# Mutating an antibody Fv against prophage integrase IntA

The target is prophage integrase IntA from Gammaproteobacteria: MGARATRLSDLKIKAAKPKDKDYTLTDGDGLQLRVRTNGSRLWNFNYIHPVTKKRINMGLGTFPELSLAHARKRTVEARELVAQGLGPKEQRDADRPAKKAATEHTFQNLATD

The starting Fv, numbered sequentially along each chain: VH: QVQLVQSGAEVKKPGSSVKVSCKASGGSLGVGPVSWVRQAPGQGLEWMGWIFTTLGTANYAQKFQGRVIITADESSNTAYMELNSLKSEDTAVYYCAKRSKPLSGGDSGNNTLILAIWGQGTMVTVSS VL: DIVLTQTPLSLPVSLGDQASISCRSSQSVVNSNGNNMLHWYLQKPGQSPKLLIYKASNRFSGVPDRFSGSGSGTDFTLKISRVEAEDLGVYFCSQTAQNGRLTFGAGTKLELK

Modelled complex:
């Protein structure tokens, strides 16, 4: 079950510099950090949807506002949703707009279609 | 051992709202969902919904869709349940509950909604 | 949603009796891993519910071995081999098989004759 992926560290993330094109650093369990050309660093959770079987990429927040430790906690919870047969992105999108605006605005801006 | 400590009893008028808090003591809420369950006087248990406290994603029972909002605040180690447009039928004890440490015969997704730790309950009375 | 039907709704007993409580589900509560996602709770007067049995037959920590659970699919039984005064209260079955949802039976009140 567990991949042999090299885990990220705060040092690796802080050392990650923008390049000509966006690139991705992998932590494991579907958690990735996307480094944009403008220098922004975006947490994503990549997973196979449990019903549709399509690959989905879901924004979790931005570094450093969302720490590595906290991004990992969100990933564990998202993986638990997948294990229950639920799509984490769909569950987030189904929340009420007021709640989404107050708590998950950043996630909405980072989500991929 | 983690304990769930809920806010005190409330008396409300029909049409108003109530917000009940559930604070973890002796530990954190942790990873995984907090569920809300209510019990009207002399009645059975009724699941209302849950929230994954770190992800911030909630799921609601169909009966409460549109009237209940479940939230969590990690910094205060507290989950909340807000019920709007109260009716006399909403008079009940409201519980928060969650899983405990790993149970035998399974892990994570299998045991997530098995409710081992319960708050003390919050009586909400709706009367004119 | 899966409907759980408990019988009987009231079960008068004498201390020392064997007690048997039934829970029938409207649909199978077997999840994709083959587990029976049917659980039993006891609520004593004036107290919060307490978990007794999870996944049909597993006793939770601290639960005496006079409690046993059995059954599979749609038909489940909780047995108490010798009822003690501390066992009086309302017993609820619950299922967690349906896509992140949770339902309860109506309860069975175990009370003295």
């Amino acid at each position: 079950m567990g991949a042999r992926a090299t885990r990220l560290s705060d040092l690796k993330i802080k050392a990650a510099k923008p390049k000509d094109k966006d690139y991705t650093l992998t932590d494991g369990d579907g958690l990735q950090l996307r480094v944009r050309t403008n220098g922004s660093r975006l947490w994503n959770f990549n997973y196979i949807h449990p019903v549709t079987k399509k690959r989905i990429n879901m924004g979790l927040g931005t570094f450093p506002e969302l720490s590595l430790a906290h991004a990992r906690k969100r990933t564990v919870e998202a993986r638990e949703l997948v294990a229950q047969g639920l799509g984490p992105k769909e569950q987030r999108d189904a929340d009420r707009p007021a709640k989404k605006a107050a708590t998950e605005h950043t996630f909405q801006n980072l989500a991929t279609d | 051992q983690v304990q769930l400590v809920q806010s005190g009893a409330e008396v409300k008028k029909p049409g108003s709202s109530v917000k009940v808090s559930c604070k973890a003591s002796g530990g954190s809420l942790g990873v995984g969902p907090v569920s809300w369950v209510r019990q009207a006087p002399g009645q059975g248990l009724e699941w209302m919904g849950w929230i994954f406290t770190t992800l911030g994603t909630a799921n609601y029972a169909q009966k409460f869709q549109g009237r209940v909002i479940i939230t969590a605040d990690e910094s205060s180690n507290t989950a909340y349940m807000e019920l709007n447009s109260l009716k006399s039928e909403d008079t009940a004890v409201y519980y928060c509950a969650k899983r405990s440490k790993p149970l035998s015969g399974g892990d994570s997704g299998n045991n997530t909604l098995i409710l081992a730790i319960w708050g003390q309950g919050t009586m909400v009375t709706v009367s004119s | 949603d899966i409907v759980l039907t408990q019988t009987p709704l009231s079960l008068p007993v004498s201390l020392g009796d064997q007690a048997s409580i039934s829970c029938r589900s409207s649909q199978s509560v077997v999840n994709s891993n083959g587990n029976n996602m049917l659980h039993w709770y006891l609520q004593k007067p004036g107290q919060s519910p307490k978990l007794l049995i999870y996944k049909a037959s597993n006793r939770f920590s601290g639960v005496p071995d006079r409690f046993s659970g059995s059954g599979s699919g749609t038909d489940f039984t909780l047995k108490i081999s010798r009822v003690e005064a501390e066992d009086l209260g309302v017993y609820f079955c619950s299922q967690t098989a349906q896509n992140g949802r949770l339902t309860f039976g109506a309860g069975t009140k175990l009370e003295l004759k």

Every structure and binding outcome here comes from computation, and none from experimental measurement.

## 1. VH N110D

VH N110 sits in CDR-H3 and has no consistent contact with the target. In silico, swapping its amide for a carboxylate should raise affinity substantially, and this mutant becomes the parent.

The aspartate makes no lasting contact either, but hydrogen bonds appear elsewhere: from VH N59 and the VH A58 backbone to target Q91, and from VH T112 to target E80. The effect is probably indirect, perhaps through loop conformation.

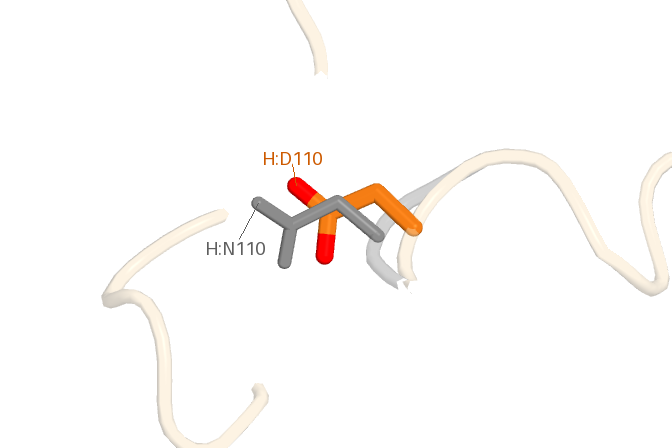
VH N110D, with the old side chain gray and the new one orange; target residues, blue in close-ups, are too distant to be drawn here. Only one of the repeated predictions is pictured each time, with dashes for its possible hydrogen bonds; a bond that most other predictions lack is treated as absent in the text.

## 2. VL N99G

In CDR-L3, VL N99 only grazes target Q84, G85 and L86. The thing to know about VL N99G is that it leaves the predicted interaction about where it was, so the parent stays.

The glycine makes a backbone-to-backbone hydrogen bond with target Q84, while VH T57 loses its packing against target L81. These small changes may cancel.

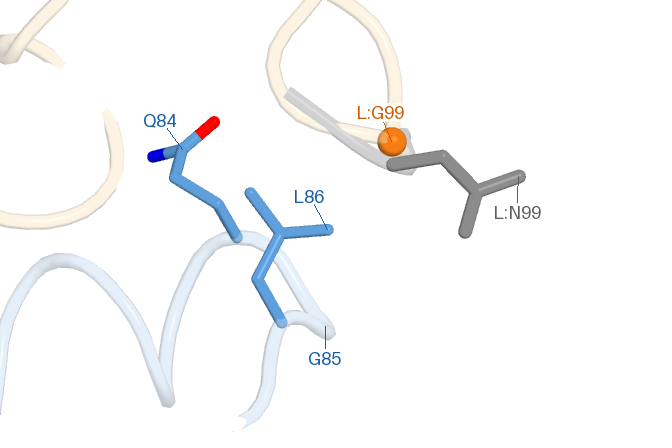
VL N99G beside target Q84, G85 and L86.

## 3. VH F52S + VH T54S

Both positions are in CDR-H2. VH F52 lies against target E77, E80 and L81. VH T54 contacts target K73, R74 and E77, with backbone hydrogen bonds to the last two. In this model, the pair appears to leave the Fv far worse at binding, and it is dropped.

VH S52 reaches only target E77, and VH S54 keeps the backbone bonds but packs only against target K73. VH T53 gains bonds to target E77, while VH N59 and VH T112 lose theirs. The serines probably cover too little of the helix, though I can't divide the blame.

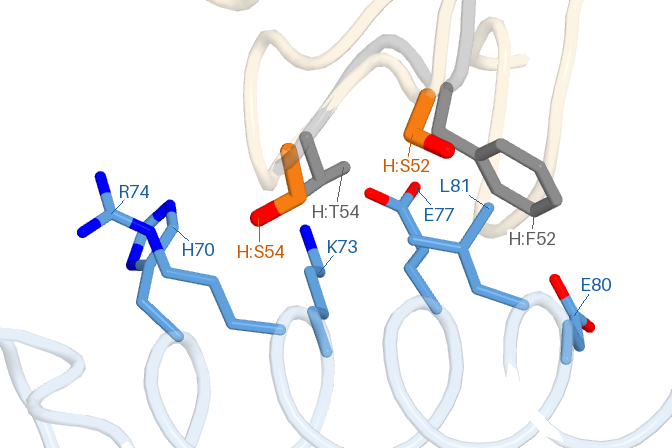
VH F52S + VH T54S with target K73, R74, E77, E80 and L81.

## 4. VH L55R

VH L55, in CDR-H2, nestles against target R74, E77 and A78 and makes a backbone hydrogen bond to that glutamate. I'd call VH L55R a heavy loser for predicted binding, and the parent stands.

The mutant has no reliably modelled pose, so there are no new contacts to read. My guess is that a long, positive side chain fits poorly where leucine sat beside target R74.

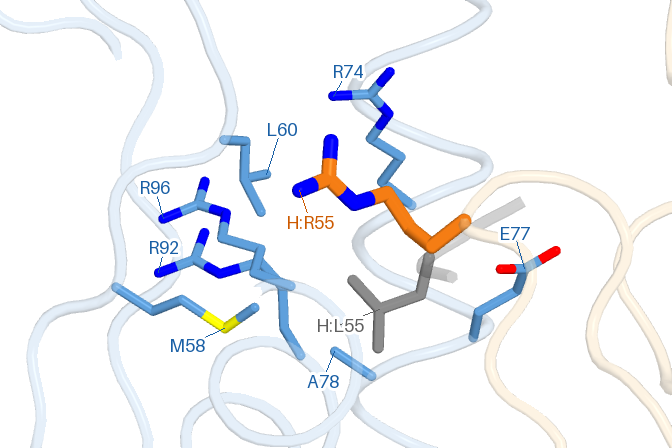
VH L55R among target M58, L60, R74, E77 and A78.

## 5. VH L55E + VH G109H

The same leucine, with its contacts to target R74, E77 and A78, now becomes acidic. In CDR-H3, histidine replaces VH G109, whose backbone bonds to target Q84. In silico, the combination should lower affinity sharply, so neither mutation is kept.

Again the pose is too uncertain to interpret. The histidine may contribute, but seeing both charges fare badly at VH 55 suggests that the site prefers a nonpolar side chain.

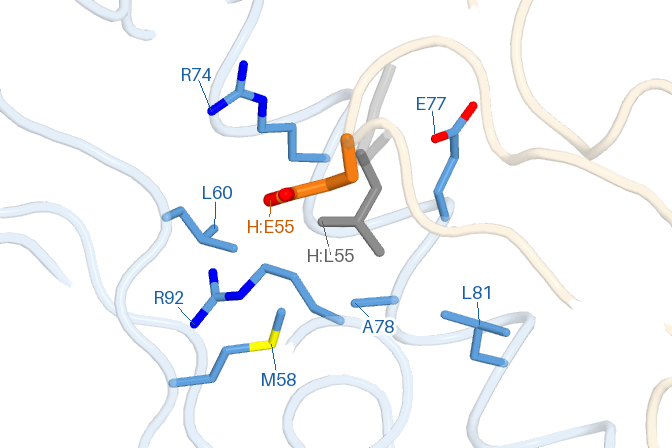
VH L55E laid onto the parent's pose, near target M58, L60, R74, E77 and A78.

## 6. VH V31K + VH G56W

VH V31 in CDR-H1 rests on target K73, V76 and E77, and VH G56 in CDR-H2 has a backbone hydrogen bond to target K99. The thing to know about this pair is that it greatly weakens the modelled interaction. The parent is unchanged.

VH K31 holds no stable contact, VH W56 only brushes target D95, and VH G32 loses its backbone bond to target E77, although VL G100 gains one to target Q84. Lysine may be repelled by target K73, or tryptophan may be hard to accommodate.

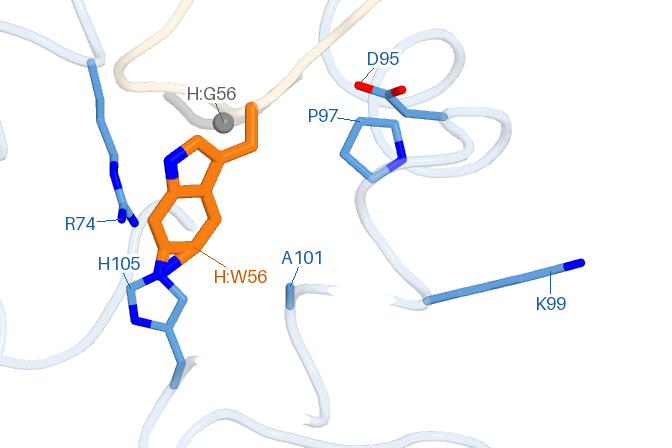
VH G56W with target R74, D95, P97 and K99.

## 7. VH I51T + VH G56A

In CDR-H2, VH I51 lightly touches target K99, the backbone bonding partner of VH G56. In this model, these mutations appear to leave the Fv worse at binding, and they are set aside.

VH T51 has no persistent contact, and VH A56 just skims target D95 and K99. VH T53 gains bonds to target E77 and VH E74 forms a salt bridge with target K73, but VH N59 loses its bond to target Q91. The lost bonds may outweigh the gains, though the contacts don't settle it.

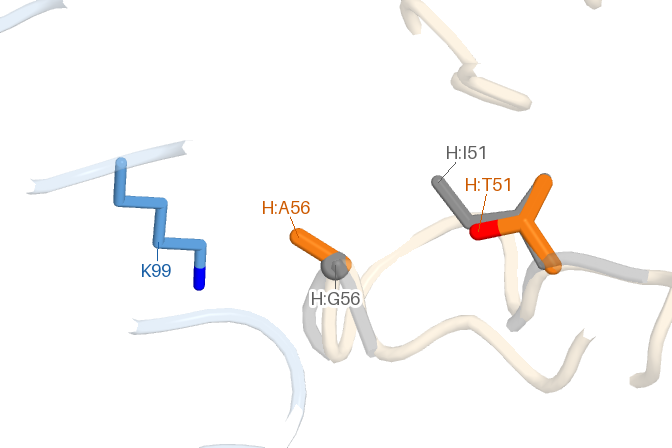
VH I51T + VH G56A next to target K99.

## 8. VH G56R + VH T57I

VH G56, bonded through its backbone to target K99, now changes along with VH T57, which leans on target L81 and Q91. I'd call this pair a winner for predicted binding, and it becomes the parent.

VH I57 keeps both contacts and adds target R92, while VH T53 gains a backbone bond to target E77. VH R56 only grazes target D95 and K99. Isoleucine's larger nonpolar surface is a plausible explanation, but neither mutation is tested alone.

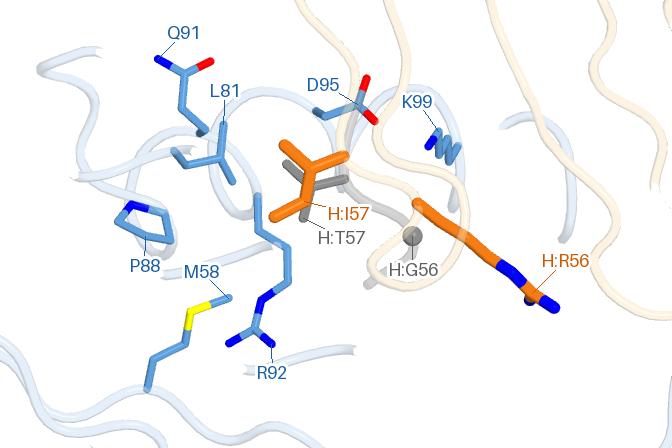
VH G56R + VH T57I with target L81, Q91, R92, D95 and K99.

## 9. VH G109Y + VH T112A

In CDR-H3, VH G109 has its backbone bond to target Q84, and VH T112 hydrogen-bonds to target E80. In silico, replacing both should raise affinity, and the two mutations are carried forward.

VH Y109 spreads across target V76, R79 and E80, and VH A112 tucks against that glutamate. Backbone bonds to target Q84 now come from VL N99 and VL G100, while VH I57 slips off target L81. Broader packing and help from VL seem to more than repay the lost bonds.

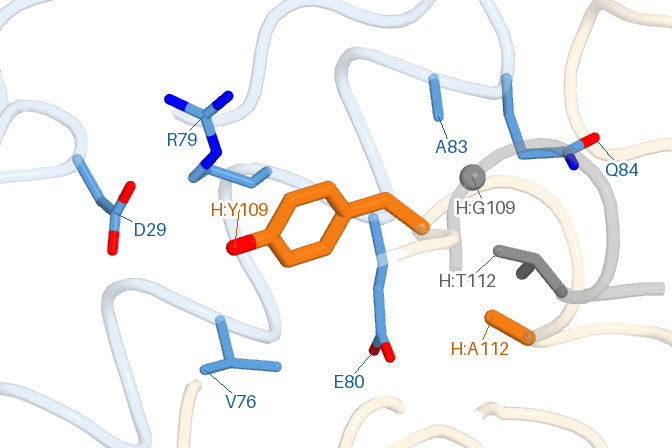
VH G109Y + VH T112A with target V76, R79, E80 and Q84.

## 10. VH L55M + VL G100R

VH L55 still sits against target R74, E77 and A78, and VL G100 in CDR-L3 has its backbone bond to target Q84. The thing to know about this pair is that it weakens the predicted interaction, so the parent is retained.

Methionine reproduces leucine's contacts, although VH T54 loses its backbone bond to target R74. VL R100 gives up the bond to target Q84 for glancing contact with target L86 and Q91. I suspect the arginine, but can't clear the methionine.

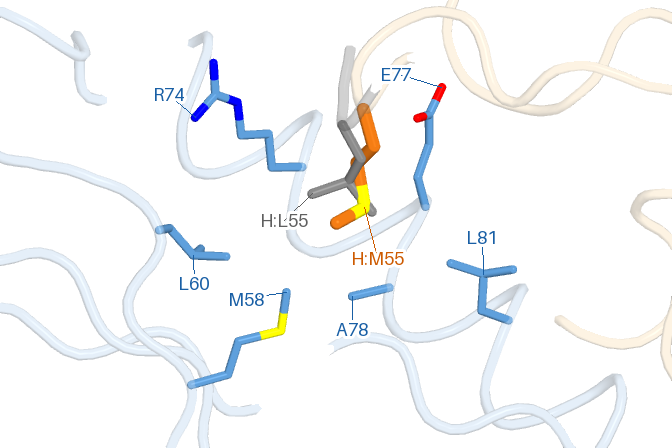
VH L55M among target R74, E77, A78 and L81.

## 11. VL G100Y

This time VL G100, with its backbone bond to target Q84, changes alone. In this model, tyrosine appears to leave the Fv much worse at binding, and it is not kept.

The ring meets target L86, but the backbone bond disappears. VH Y109 shifts from target V76 to target A83, VH A112 comes off target E80, and VH L113 comes off target Q84. Bulk here probably disturbs how CDR-H3 sits on the helix.

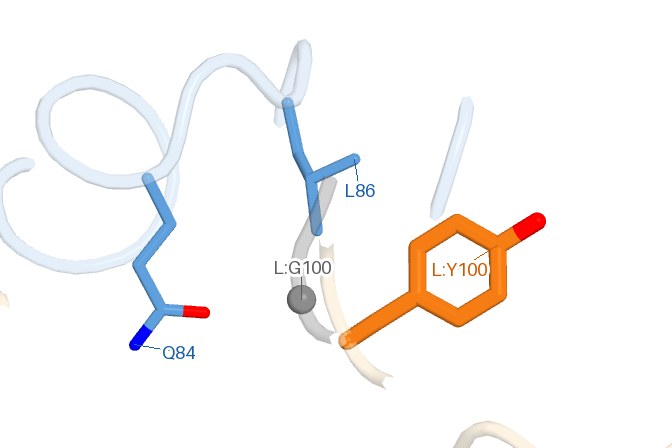
VL G100Y beside target Q84 and L86.

## 12. VH R56G + VH A112G

In the current parent, VH R56 makes a backbone bond to target K99 and lies near the similarly charged target R74. VH A112 rests on target E80. I'd call removing both side chains a loser for expected binding, so the parent stays.

VH G56 bonds through its backbone to target R96 instead, and VH G112 hardly reaches target E80. Any relief from charge repulsion seems outweighed by lost packing or floppier loops.

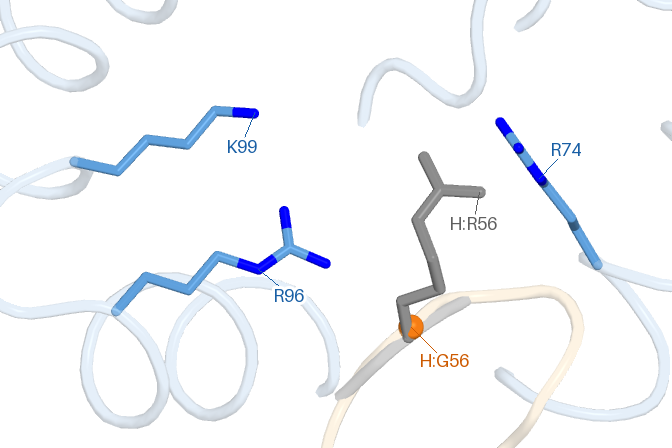
VH R56G with target R74, R96 and K99.

## 13. VH R99Y

VH R99, in CDR-H3, forms a salt bridge with target E80. In silico, VH R99Y should not appreciably alter affinity, and the parent keeps its arginine.

Tyrosine finds no regular partner, and VL G100 loses its bond to target Q84. The contacts don't explain why this costs so little, though a salt bridge can do little more than repay the cost of desolvating its charges.

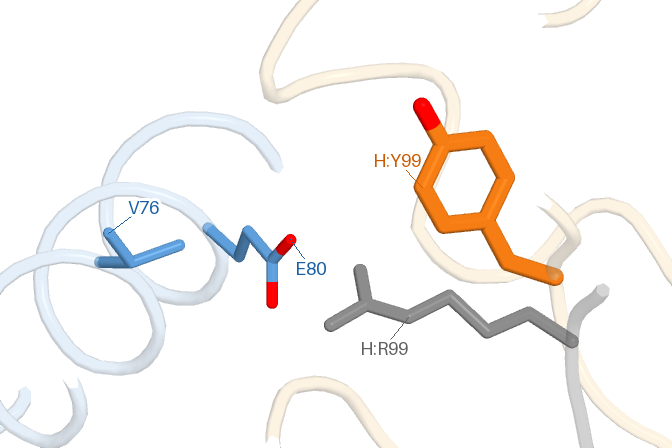
VH R99Y near target V76 and E80.

## 14. VH F52W + VH Y109T

VH F52 covers target E77, E80 and L81, while VH Y109 covers target V76, R79 and E80. The thing to know about this pair is that it weakens the computed interaction, and it goes no further.

Tryptophan touches the same residues as phenylalanine, but VH T109 retains only target E80, and VL G100 loses its bond to target Q84. Losing the tyrosine ring is a likely cost, although the larger tryptophan could also contribute.

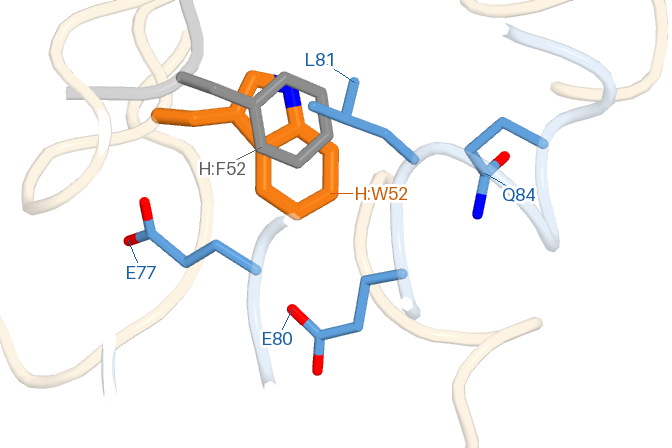
VH F52W with target E77, E80, L81 and Q84.

## 15. VH V31I + VH L113F

VH V31 contacts target K73 and V76, and VH L113 in CDR-H3 lies against target Q84. In this model, enlarging both appears to leave the Fv no better or worse at binding, so the parent stands.

VH I31 adds target E77 and VH F113 keeps target Q84, while VH W50 loses contact with target L86. It looks like an even trade.

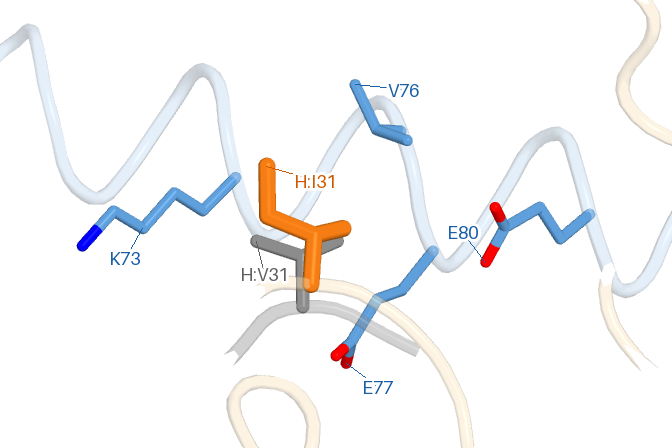
VH V31I with target K73, V76, E77 and E80.

## What the predictions favor

The best design overall is mutant 9, carrying VH G56R + VH T57I + VH G109Y + VH N110D + VH T112A. It has a confidently modelled interface and is predicted to bind far better than the starting Fv.

Its sequence: VH: QVQLVQSGAEVKKPGSSVKVSCKASGGSLGVGPVSWVRQAPGQGLEWMGWIFTTLRIANYAQKFQGRVIITADESSNTAYMELNSLKSEDTAVYYCAKRSKPLSGGDSYDNALILAIWGQGTMVTVSS VL: DIVLTQTPLSLPVSLGDQASISCRSSQSVVNSNGNNMLHWYLQKPGQSPKLLIYKASNRFSGVPDRFSGSGSGTDFTLKISRVEAEDLGVYFCSQTAQNGRLTFGAGTKLELK

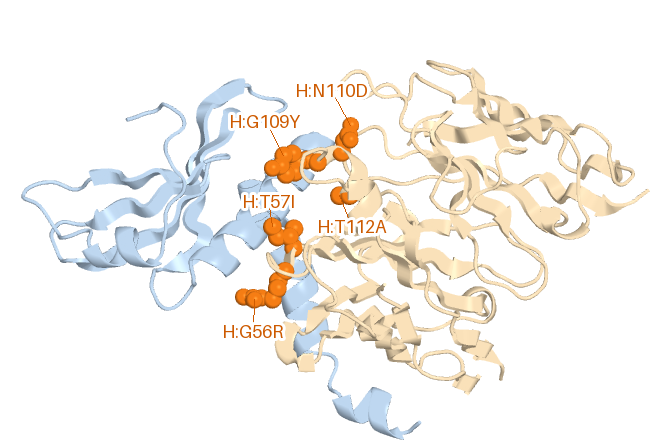
The final complex, with the target pale blue, the Fv pale orange and side chains that differ from the start as orange spheres.

The predictions favor covering the target's helical surface from K73 to Q84 with nonpolar and aromatic side chains, even though much of it is charged. In CDR-H2, that means aromatics at VH 50 and VH 52, threonine at VH 54 and leucine at VH 55. Backbone hydrogen bonds from VH G32 and VH 53 to 55 converge on target E77, and VH 31 seems suited to a branched aliphatic residue.

Two pairs are favored as units: VH R56 with VH I57, reaching target Q91, R92 and K99, and VH Y109 with a small VH A112 around target E80. Aspartate at VH 110 helps without a steady contact of its own, whereas the VH R99 salt bridge looks dispensable.

The predictions argue against charge at VH 55, shrinking VH 52 and VH 54 together, and pairing glycines at VH 56 and VH 112. They also disfavor bulk at VL 100, where glycine appears to let the backbone reach target Q84 while leaving CDR-H3 in place.